# Editing a minibinder against FliT

The target is the flagellar protein FliT from an unclassified Gilvimarinus.

Target sequence: MQEFDWRGIIEQTKEFNKRLRDNAEKGEWDRFGELSLQRDQVLHQLDCPALQTLDESESMALSAEIAALQRQNQTIQAISQRYLADIRQEHQQNRTNNRAINAYHRS

Starting binder: SDKYKLPTYQLLFTDIVIYLVIKMGDSGLSAEEMLEEIKENKKDDVESLSDEDKEILYSNWKSIIKKLLGVDEEEEQ

This is the structural model for those sequences.
Amino acid sequence: MQEFDWRGIIEQTKEFNKRLRDNAEKGEWDRFGELSLQRDQVLHQLDCPALQTLDESESMALSAEIAALQRQNQTIQAISQRYLADIRQEHQQNRTNNRAINAYHRS
Amino acid sequence: SDKYKLPTYQLLFTDIVIYLVIKMGDSGLSAEEMLEEIKENKKDDVESLSDEDKEILYSNWKSIIKKLLGVDEEEEQ
């Protein structure tokens, strides 16, 4: 008889999230996307009727772990927001520089 | 199981949502248009959720999209 290993699923998900964070910090978004799919295959296993049988102690532990995963996700969101903001600022700067160069050549 | 189903789904797909926003970030799509692309992409994956829980999930996705795009001025009142 095999018991449902929700703690193992949480641990694997945390490891994926560390790798996702690292790739987001480095701007390696294609690898981020690949890892996201792999993480979701593991995490999706928590959609399981076996969780209905957890006692109060395990239920509280799982709730705390879900909150910890949410905090990891918030960190990844913050990194991603900064990356996208930096890219957009770079595009605005390039547009401004191009206008100045074009005005000069027109004179 | 149902107690943890929505929280699990709120964690699921968040990184794919992030990835898709990064990929679509130069496309000119609105947050609403990006949300609709993601909803279509994942509609089979969330089919087991109630309509009420789907609306909560989609609202969370929209919040993530807006945060990433820097649309912080979503005033609801």

All structures and binding outcomes here are computed predictions, not measurements.

## Step 1: Lys5Phe + Ile16Ser

The starting binder is the first parent, the design to beat. In its first helix, Lys5 forms a salt bridge with target Asp47, and Ile16 rests against target Ser36 and Leu37. When both edits are introduced, the predicted complex is about as tight as before. Phe5 reaches target Leu51, Leu62 and Ile66, and Ser16 hydrogen-bonds to Ser36, but binder Tyr4 loses Ile66. Gains and losses may cancel. The parent stays.

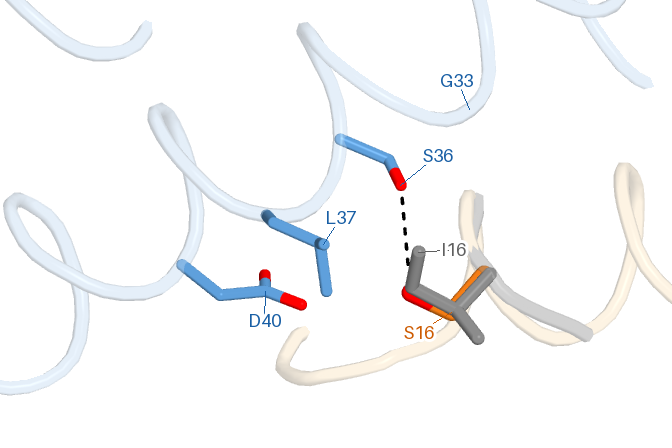
Ile16Ser near target Ser36 and Leu37, with the old side chain gray, the new one orange and target residues blue. Each close-up shows one of several predicted models, with close polar atoms joined by dashes; a bond that most other predictions lack is treated as absent in the text.

## Step 2: Tyr4Phe + Leu12Phe

Binder Tyr4 lies against target Leu51, Leu62 and Ile66 and hydrogen-bonds to Ser59; Leu12 contacts target Asp40, Leu43 and His44. The edited form is predicted to grip the target less tightly. Phe4 lacks the hydroxyl and loses the Ser59 hydrogen bonding, while Phe12 gives up Leu43 and His44. Either loss could be responsible, and neither edit is kept.

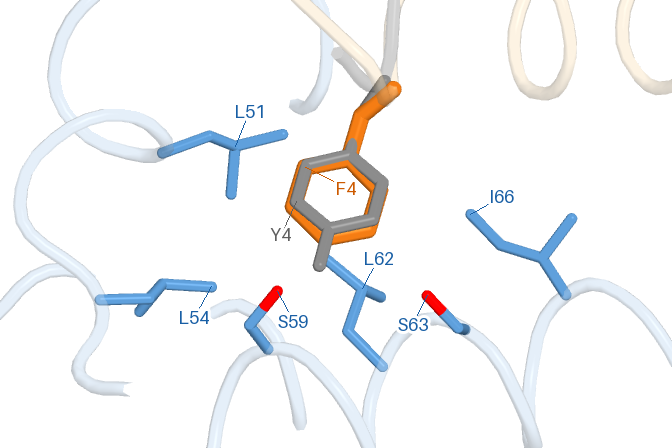
Tyr4Phe among target Leu51, Ser59, Leu62 and Ile66.

## Step 3: Ile22Val

Late in the binder's first helix, Ile22 meets target Trp29, Tyr83 and Leu84. Per the model, binding after this edit falls below the parent's. Valine, a carbon shorter, no longer reaches Leu84, which suggests that this hydrophobic patch needs the longer side chain. Ile22 stays.

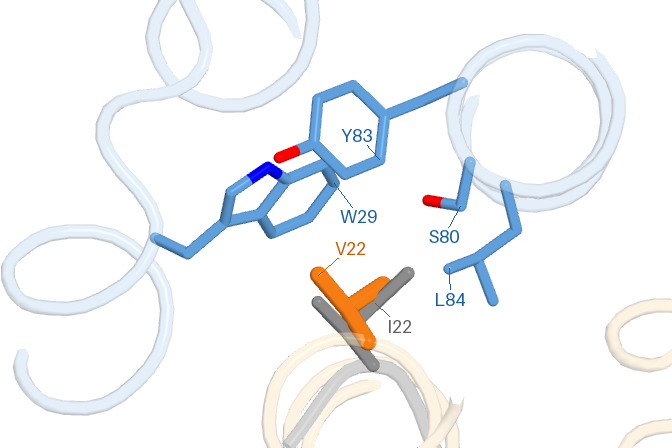
Ile22Val beside target Trp29, Tyr83 and Leu84.

## Step 4: Lys3Thr

Lys3, in the binder's opening loop, hydrogen-bonds to target Ser59. The variant is predicted to bind about as well as the parent. Thr3 has no lasting target contact, so the lysine's bond probably contributes little. The parent is unchanged.

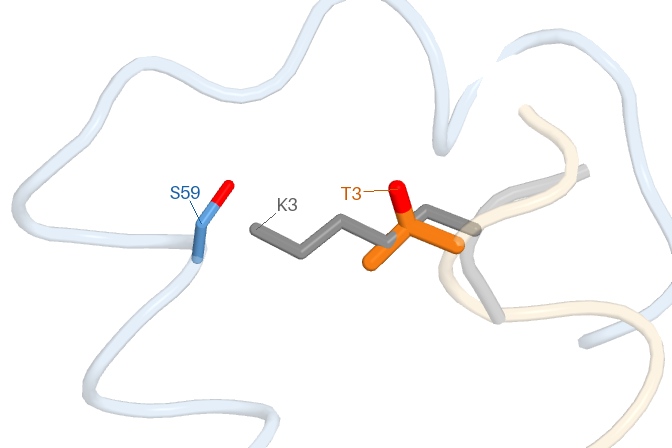
Lys3Thr near target Ser59.

## Step 5: Asp45Ile

Asp45, in the binder's second helix, makes no regular contact with the target. Introduced into this binder, Asp45Ile is a large setback for predicted binding. Ile45 only grazes target His44, while binder Thr8 loses target Leu46 and Thr14 loses its hydrogen bond to target Asn73. The local contacts do not explain so large a drop; the effect may be indirect. The edit is discarded.

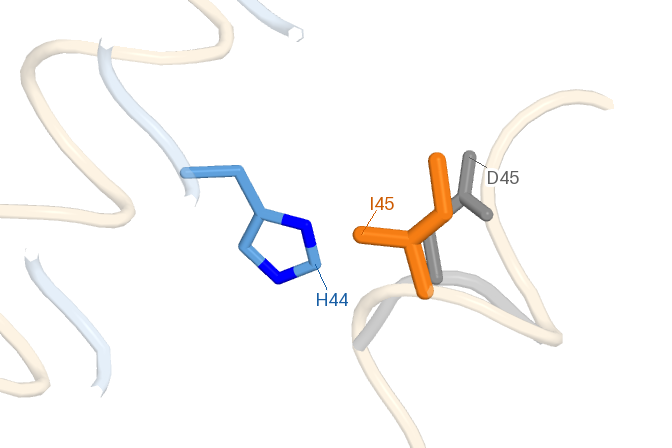
Asp45Ile near target His44.

## Step 6: Tyr4Phe + Asp15Arg

Binder Tyr4 hydrogen-bonds to target Ser59. Asp15, midway along the first helix, sits against target Leu20 and Phe32 and forms a salt bridge with Arg39. Carrying both edits, the binder is impaired in predicted binding. Arg15 reaches target Ile76 and hydrogen-bonds to Asn73, but brings a positive charge close to Arg39. That repulsion may hurt, though Phe4 again loses its hydrogen bonding and could share the blame. The parent stands.

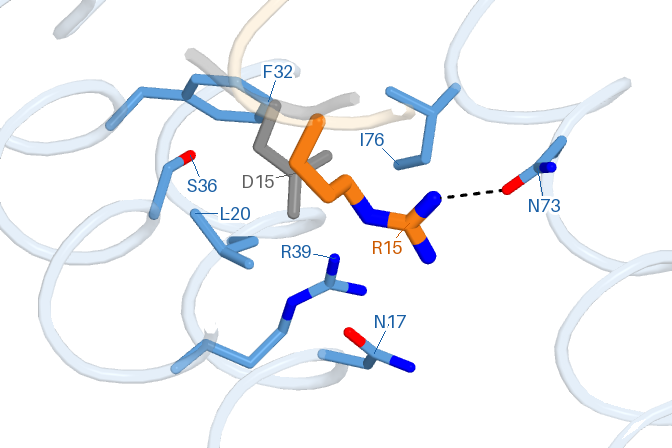
Asp15Arg among target Leu20, Phe32, Arg39, Asn73 and Ile76.

## Step 7: Asp15Met

Binder Asp15, paired with target Arg39 beside Leu20 and Phe32, now changes alone. When methionine is introduced, the modelled complex is tighter. Met15 gives up the salt bridge but fits against target Leu20, Phe32, Arg39, Asn73 and Ile76. The pocket is substantially hydrophobic, so a flexible, uncharged side chain probably fills it without the cost of burying a charge. This variant becomes the parent.

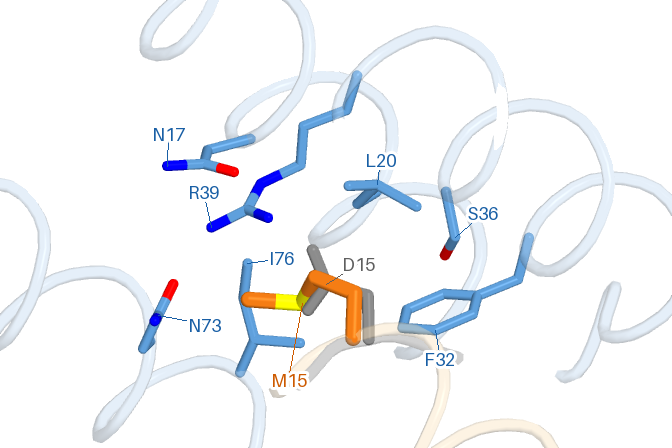
Asp15Met among target Leu20, Phe32, Arg39, Asn73 and Ile76.

## Step 8: Thr8Ile

Thr8, in the binder's first helix, leans on target Leu46. The Thr8Ile form is expected to grip the target about as tightly as the parent. Ile8 touches the same leucine and finds no new partner, so the added hydrophobicity apparently buys little. Thr8 stays.

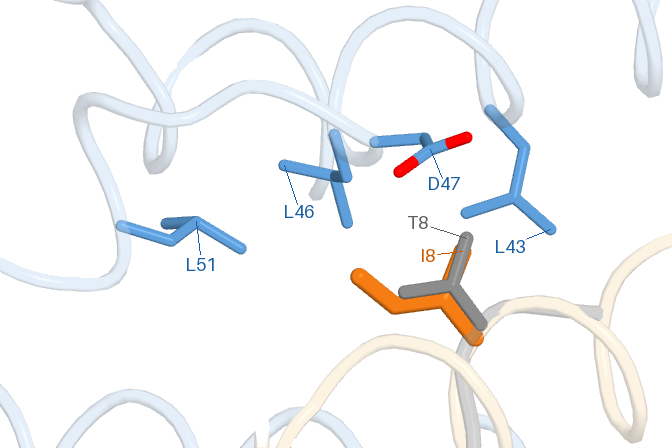
Thr8Ile near target Leu43, Leu46 and Asp47.

## Step 9: Phe13Ser + Leu68Asn

Binder Phe13 only brushes target Asp40, while Leu68, in the third helix, lies across target Gln77, Ser80 and Gln81. Per the model, binding after these edits drops steeply. Ser13 is out of contact; Asn68 hydrogen-bonds to Ser80 and keeps Gln81 but loses Gln77. Replacing large nonpolar side chains may cost packing at the interface or within the binder, and the edits cannot be judged separately. Both are dropped.

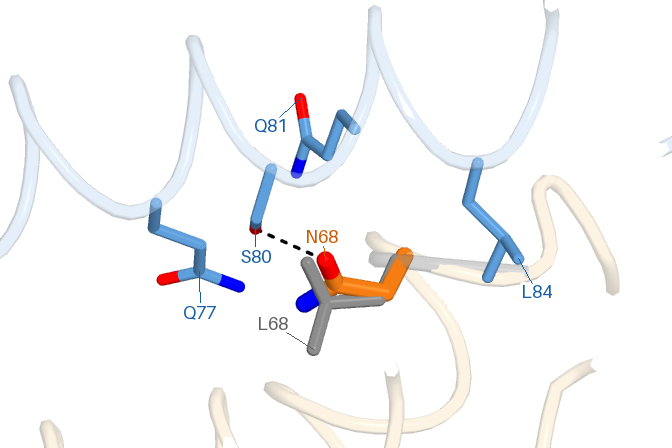
Leu68Asn beside target Gln77, Ser80, Gln81 and Leu84.

## Step 10: Lys5Asn + Met15Ile

Binder Lys5 pairs with target Asp47, and Met15 fills the pocket by target Leu20 and Phe32. The variant probably binds worse, according to the prediction. Asn5 loses the salt bridge. Ile15 keeps the pocket contacts and adds target Ser36, but binder Ile16 slips off Ser36 and Leu37. The lost charge or the branched side chain's different fit could be the cause. The parent is retained.

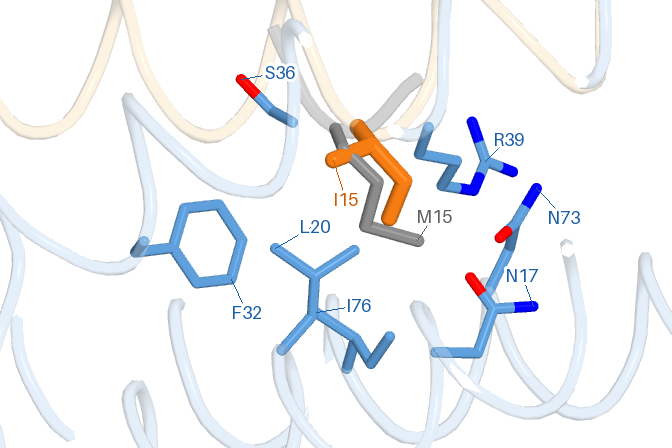
Met15Ile among target Leu20, Phe32, Ser36, Arg39 and Ile76.

## Step 11: Ser1Gly + Lys5Ile

Ser1, at the binder's tip, skims target Gln52, and Lys5 bridges to target Asp47. Introduced together, the edits are a setback for computed binding. Gly1 makes no lasting contact, and Ile5 scarcely meets Asp47. The lost salt bridge is a plausible cause; Phe5 in step 1 may have offset that loss with new packing, though position 5 never changes alone. Neither edit is kept.

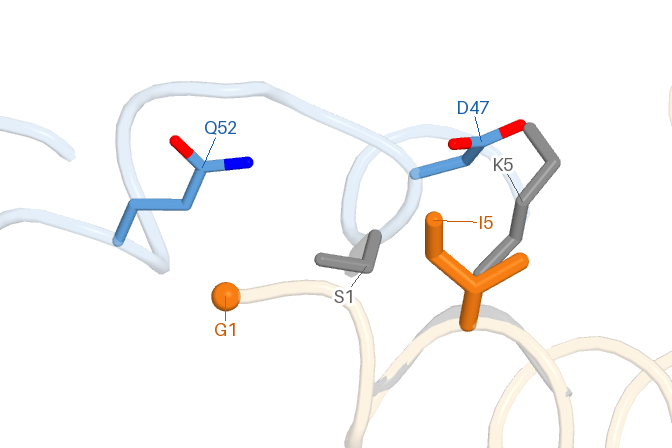
Ser1Gly + Lys5Ile near target Asp47 and Gln52.

## Step 12: Leu12Ile + Ile18Val

Binder Leu12 contacts target Asp40 and His44, with a backbone hydrogen bond to Arg39; Ile18 nestles against target Phe32, Ile76 and Gln77. Carrying these edits, the binder is severely impaired in predicted binding. It shifts on the target, and neither new residue holds a contact. Even these conservative changes in branching and length seem to spoil the first helix's fit, though either could dominate. The parent stays.

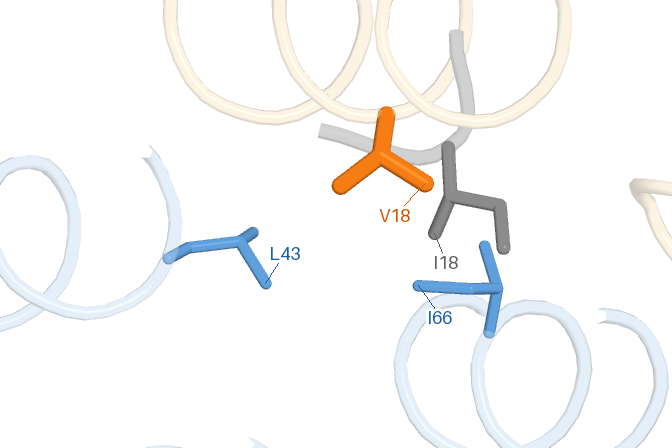
Ile18Val with target Leu43 and Ile66, the parent overlaid on the variant's pose.

## Step 13: Leu11Met + Thr14Ile

Binder Leu11 sits against target Ile66, Leu69 and Gln70, its backbone hydrogen-bonded to Arg39, and Thr14 touches target Asn73. When both edits are introduced, the predicted complex is far weaker. The model cannot place the binder reliably, so there are no new contacts to interpret. This stretch may have little room for reshaped side chains. Both edits are discarded.

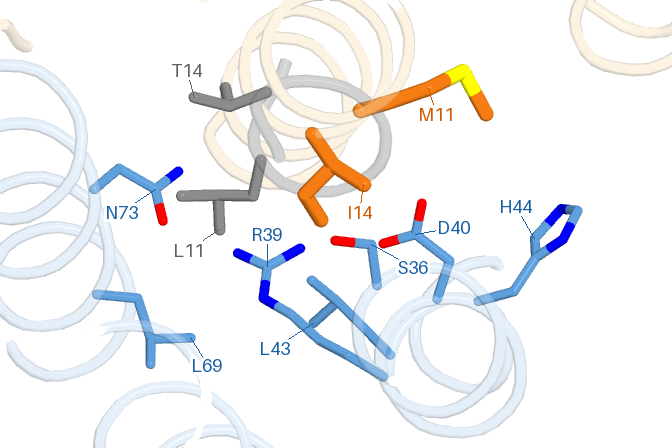
Leu11Met + Thr14Ile overlaid on the parent's pose, near target Arg39, Leu43, Leu69 and Asn73.

## Step 14: Leu11Tyr + Leu12Met

Binder Leu11 contacts target Ile66, Leu69 and Gln70, while Leu12 faces target Asp40 and His44. The edited form is predicted to grip the target far less tightly. Tyr11 loses Ile66 but reaches target Thr13, Leu43 and Asn73 and hydrogen-bonds to Asn17 and Arg39; Met12 keeps leucine's contacts and adds Leu43. Binder Asp2, Tyr4 and Thr8 all lose interactions, so the bulky ring may displace the start of the helix, although Met12 could contribute. The parent stands.

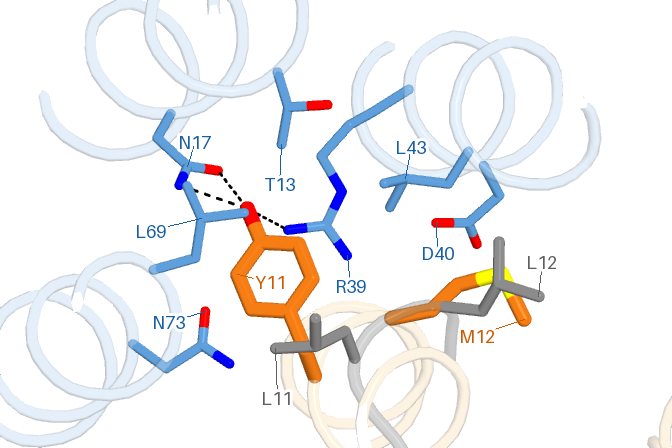
Leu11Tyr + Leu12Met among target Thr13, Asn17, Arg39, Asp40 and Leu43.

## Step 15: Tyr9Arg + Leu11Val

Binder Tyr9 lies against target Asp47 and hydrogen-bonds to it, and Leu11 occupies the site by target Ile66 and Leu69. Per the model, binding after these edits falls sharply. No trustworthy placement emerges, leaving the cause uncertain. Every Leu11 replacement fares badly, hinting that leucine's shape matters, but each comes with a second edit. Neither edit is carried forward.

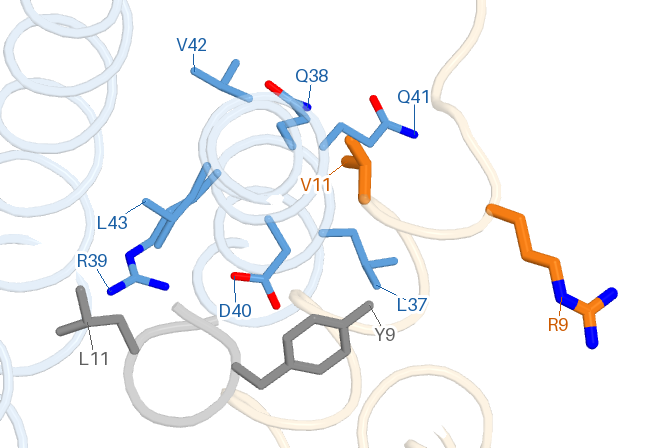
Tyr9Arg + Leu11Val overlaid on the parent's pose, near target Arg39, Asp40 and Leu43.

## Step 16: Tyr9Val + Phe13His

Binder Tyr9 hydrogen-bonds to target Asp47, and Phe13 lies at the fringe of target Asp40. The variant is predicted to bind much worse. Val9 loses touch with the target, and His13 remains marginal. Losing the tyrosine's bond may matter, but Phe13 is also replaced in step 9's large drop and may support the binder's own fold. The parent is retained.

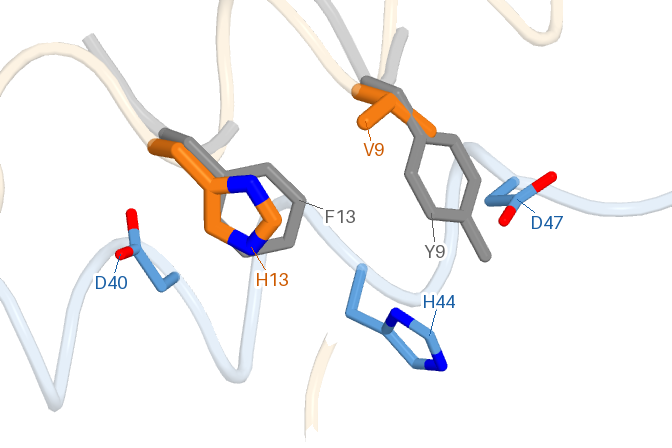
Tyr9Val + Phe13His near target Asp40, His44 and Asp47.

## Step 17: Leu12Arg + Gly25Ala

Binder Leu12 rests on target Asp40 and His44, and Gly25, at the end of the first helix, just grazes target Leu84 and Arg88. Introduced together, the edits are an improvement for predicted binding. Arg12 contacts Asp40, Leu43 and His44 and forms a salt bridge with Asp40, which phenylalanine, isoleucine and methionine cannot do. That pairing is a likely reason, though Ala25, with no lasting target contact, could help by stabilizing the helix. This variant becomes the parent.

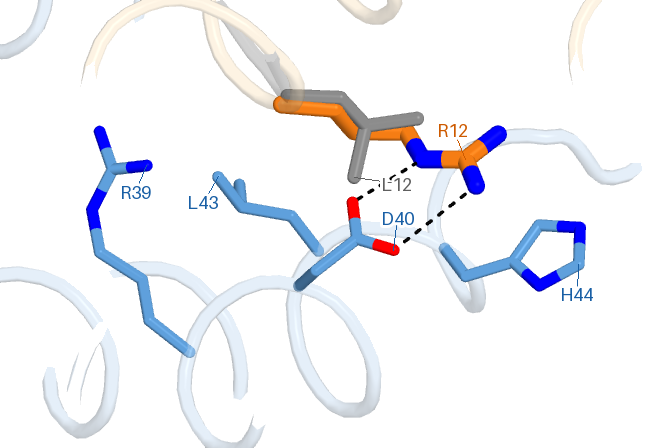
Leu12Arg among target Arg39, Asp40, Leu43 and His44.

## Step 18: Asp2Pro + Leu68Phe

Binder Asp2 hydrogen-bonds to target Gln52 but lies near the like-charged Asp47; Leu68 contacts target Ser80, Gln81 and Leu84. Carrying both edits, the binder is essentially unchanged in predicted binding. Pro2 sheds both the repulsion and the hydrogen bond, while Phe68 keeps leucine's contacts and adds Gln77. The effects may be small or may cancel. The parent stays.

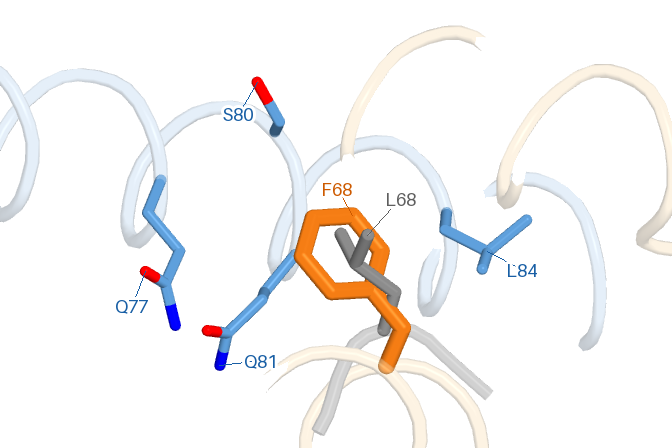
Leu68Phe beside target Gln77, Ser80, Gln81 and Leu84.

## The best design

The step 17 design, carrying Leu12Arg + Asp15Met + Gly25Ala, is the best overall. It is predicted to bind far better than the starting binder, with a confidently modelled interface.

Final binder: SDKYKLPTYQLRFTMIVIYLVIKMADSGLSAEEMLEEIKENKKDDVESLSDEDKEILYSNWKSIIKKLLGVDEEEEQ

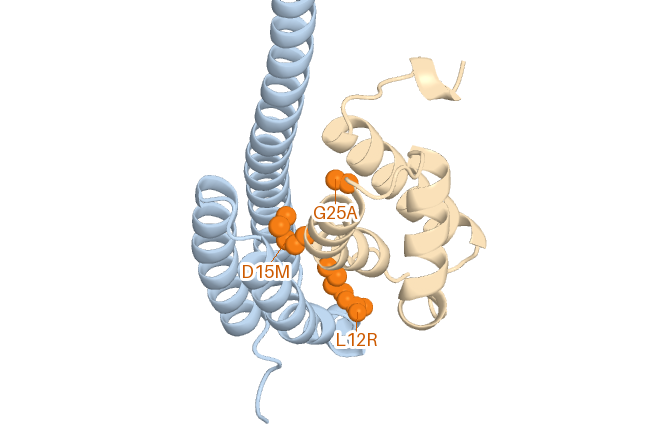
The whole final complex, with the target pale blue, the binder pale orange and the side chains that differ from the start as orange spheres.

## What this target wants from a binder

The binder's first helix carries most of the modelled interface. The predictions favor methionine at position 15, in the target's pocket of Leu20, Phe32 and Ile76, and isoleucine over valine at 22, against target Trp29 and Leu84. Single edits support both choices.

Paired edits suggest keeping Leu11 against target Ile66 and Leu69, and Ile18 against target Phe32. They also favor polar partners along the edge: Arg12 for target Asp40, Lys5 and Tyr9 for target Asp47, and the Tyr4 hydroxyl for target Ser59. In the third helix, position 68 appears to suit a large nonpolar residue, leucine or phenylalanine, while positions 3 and 8 accept the substitutions tried.

The predictions argue against a charge at position 15, against shortening the hydrophobic anchors and, less certainly, against reshaping Leu11 or Thr14. They also favor keeping Asp45 and perhaps Phe13, despite their minimal contact with the target. Extra contacts alone do not ensure better predicted binding.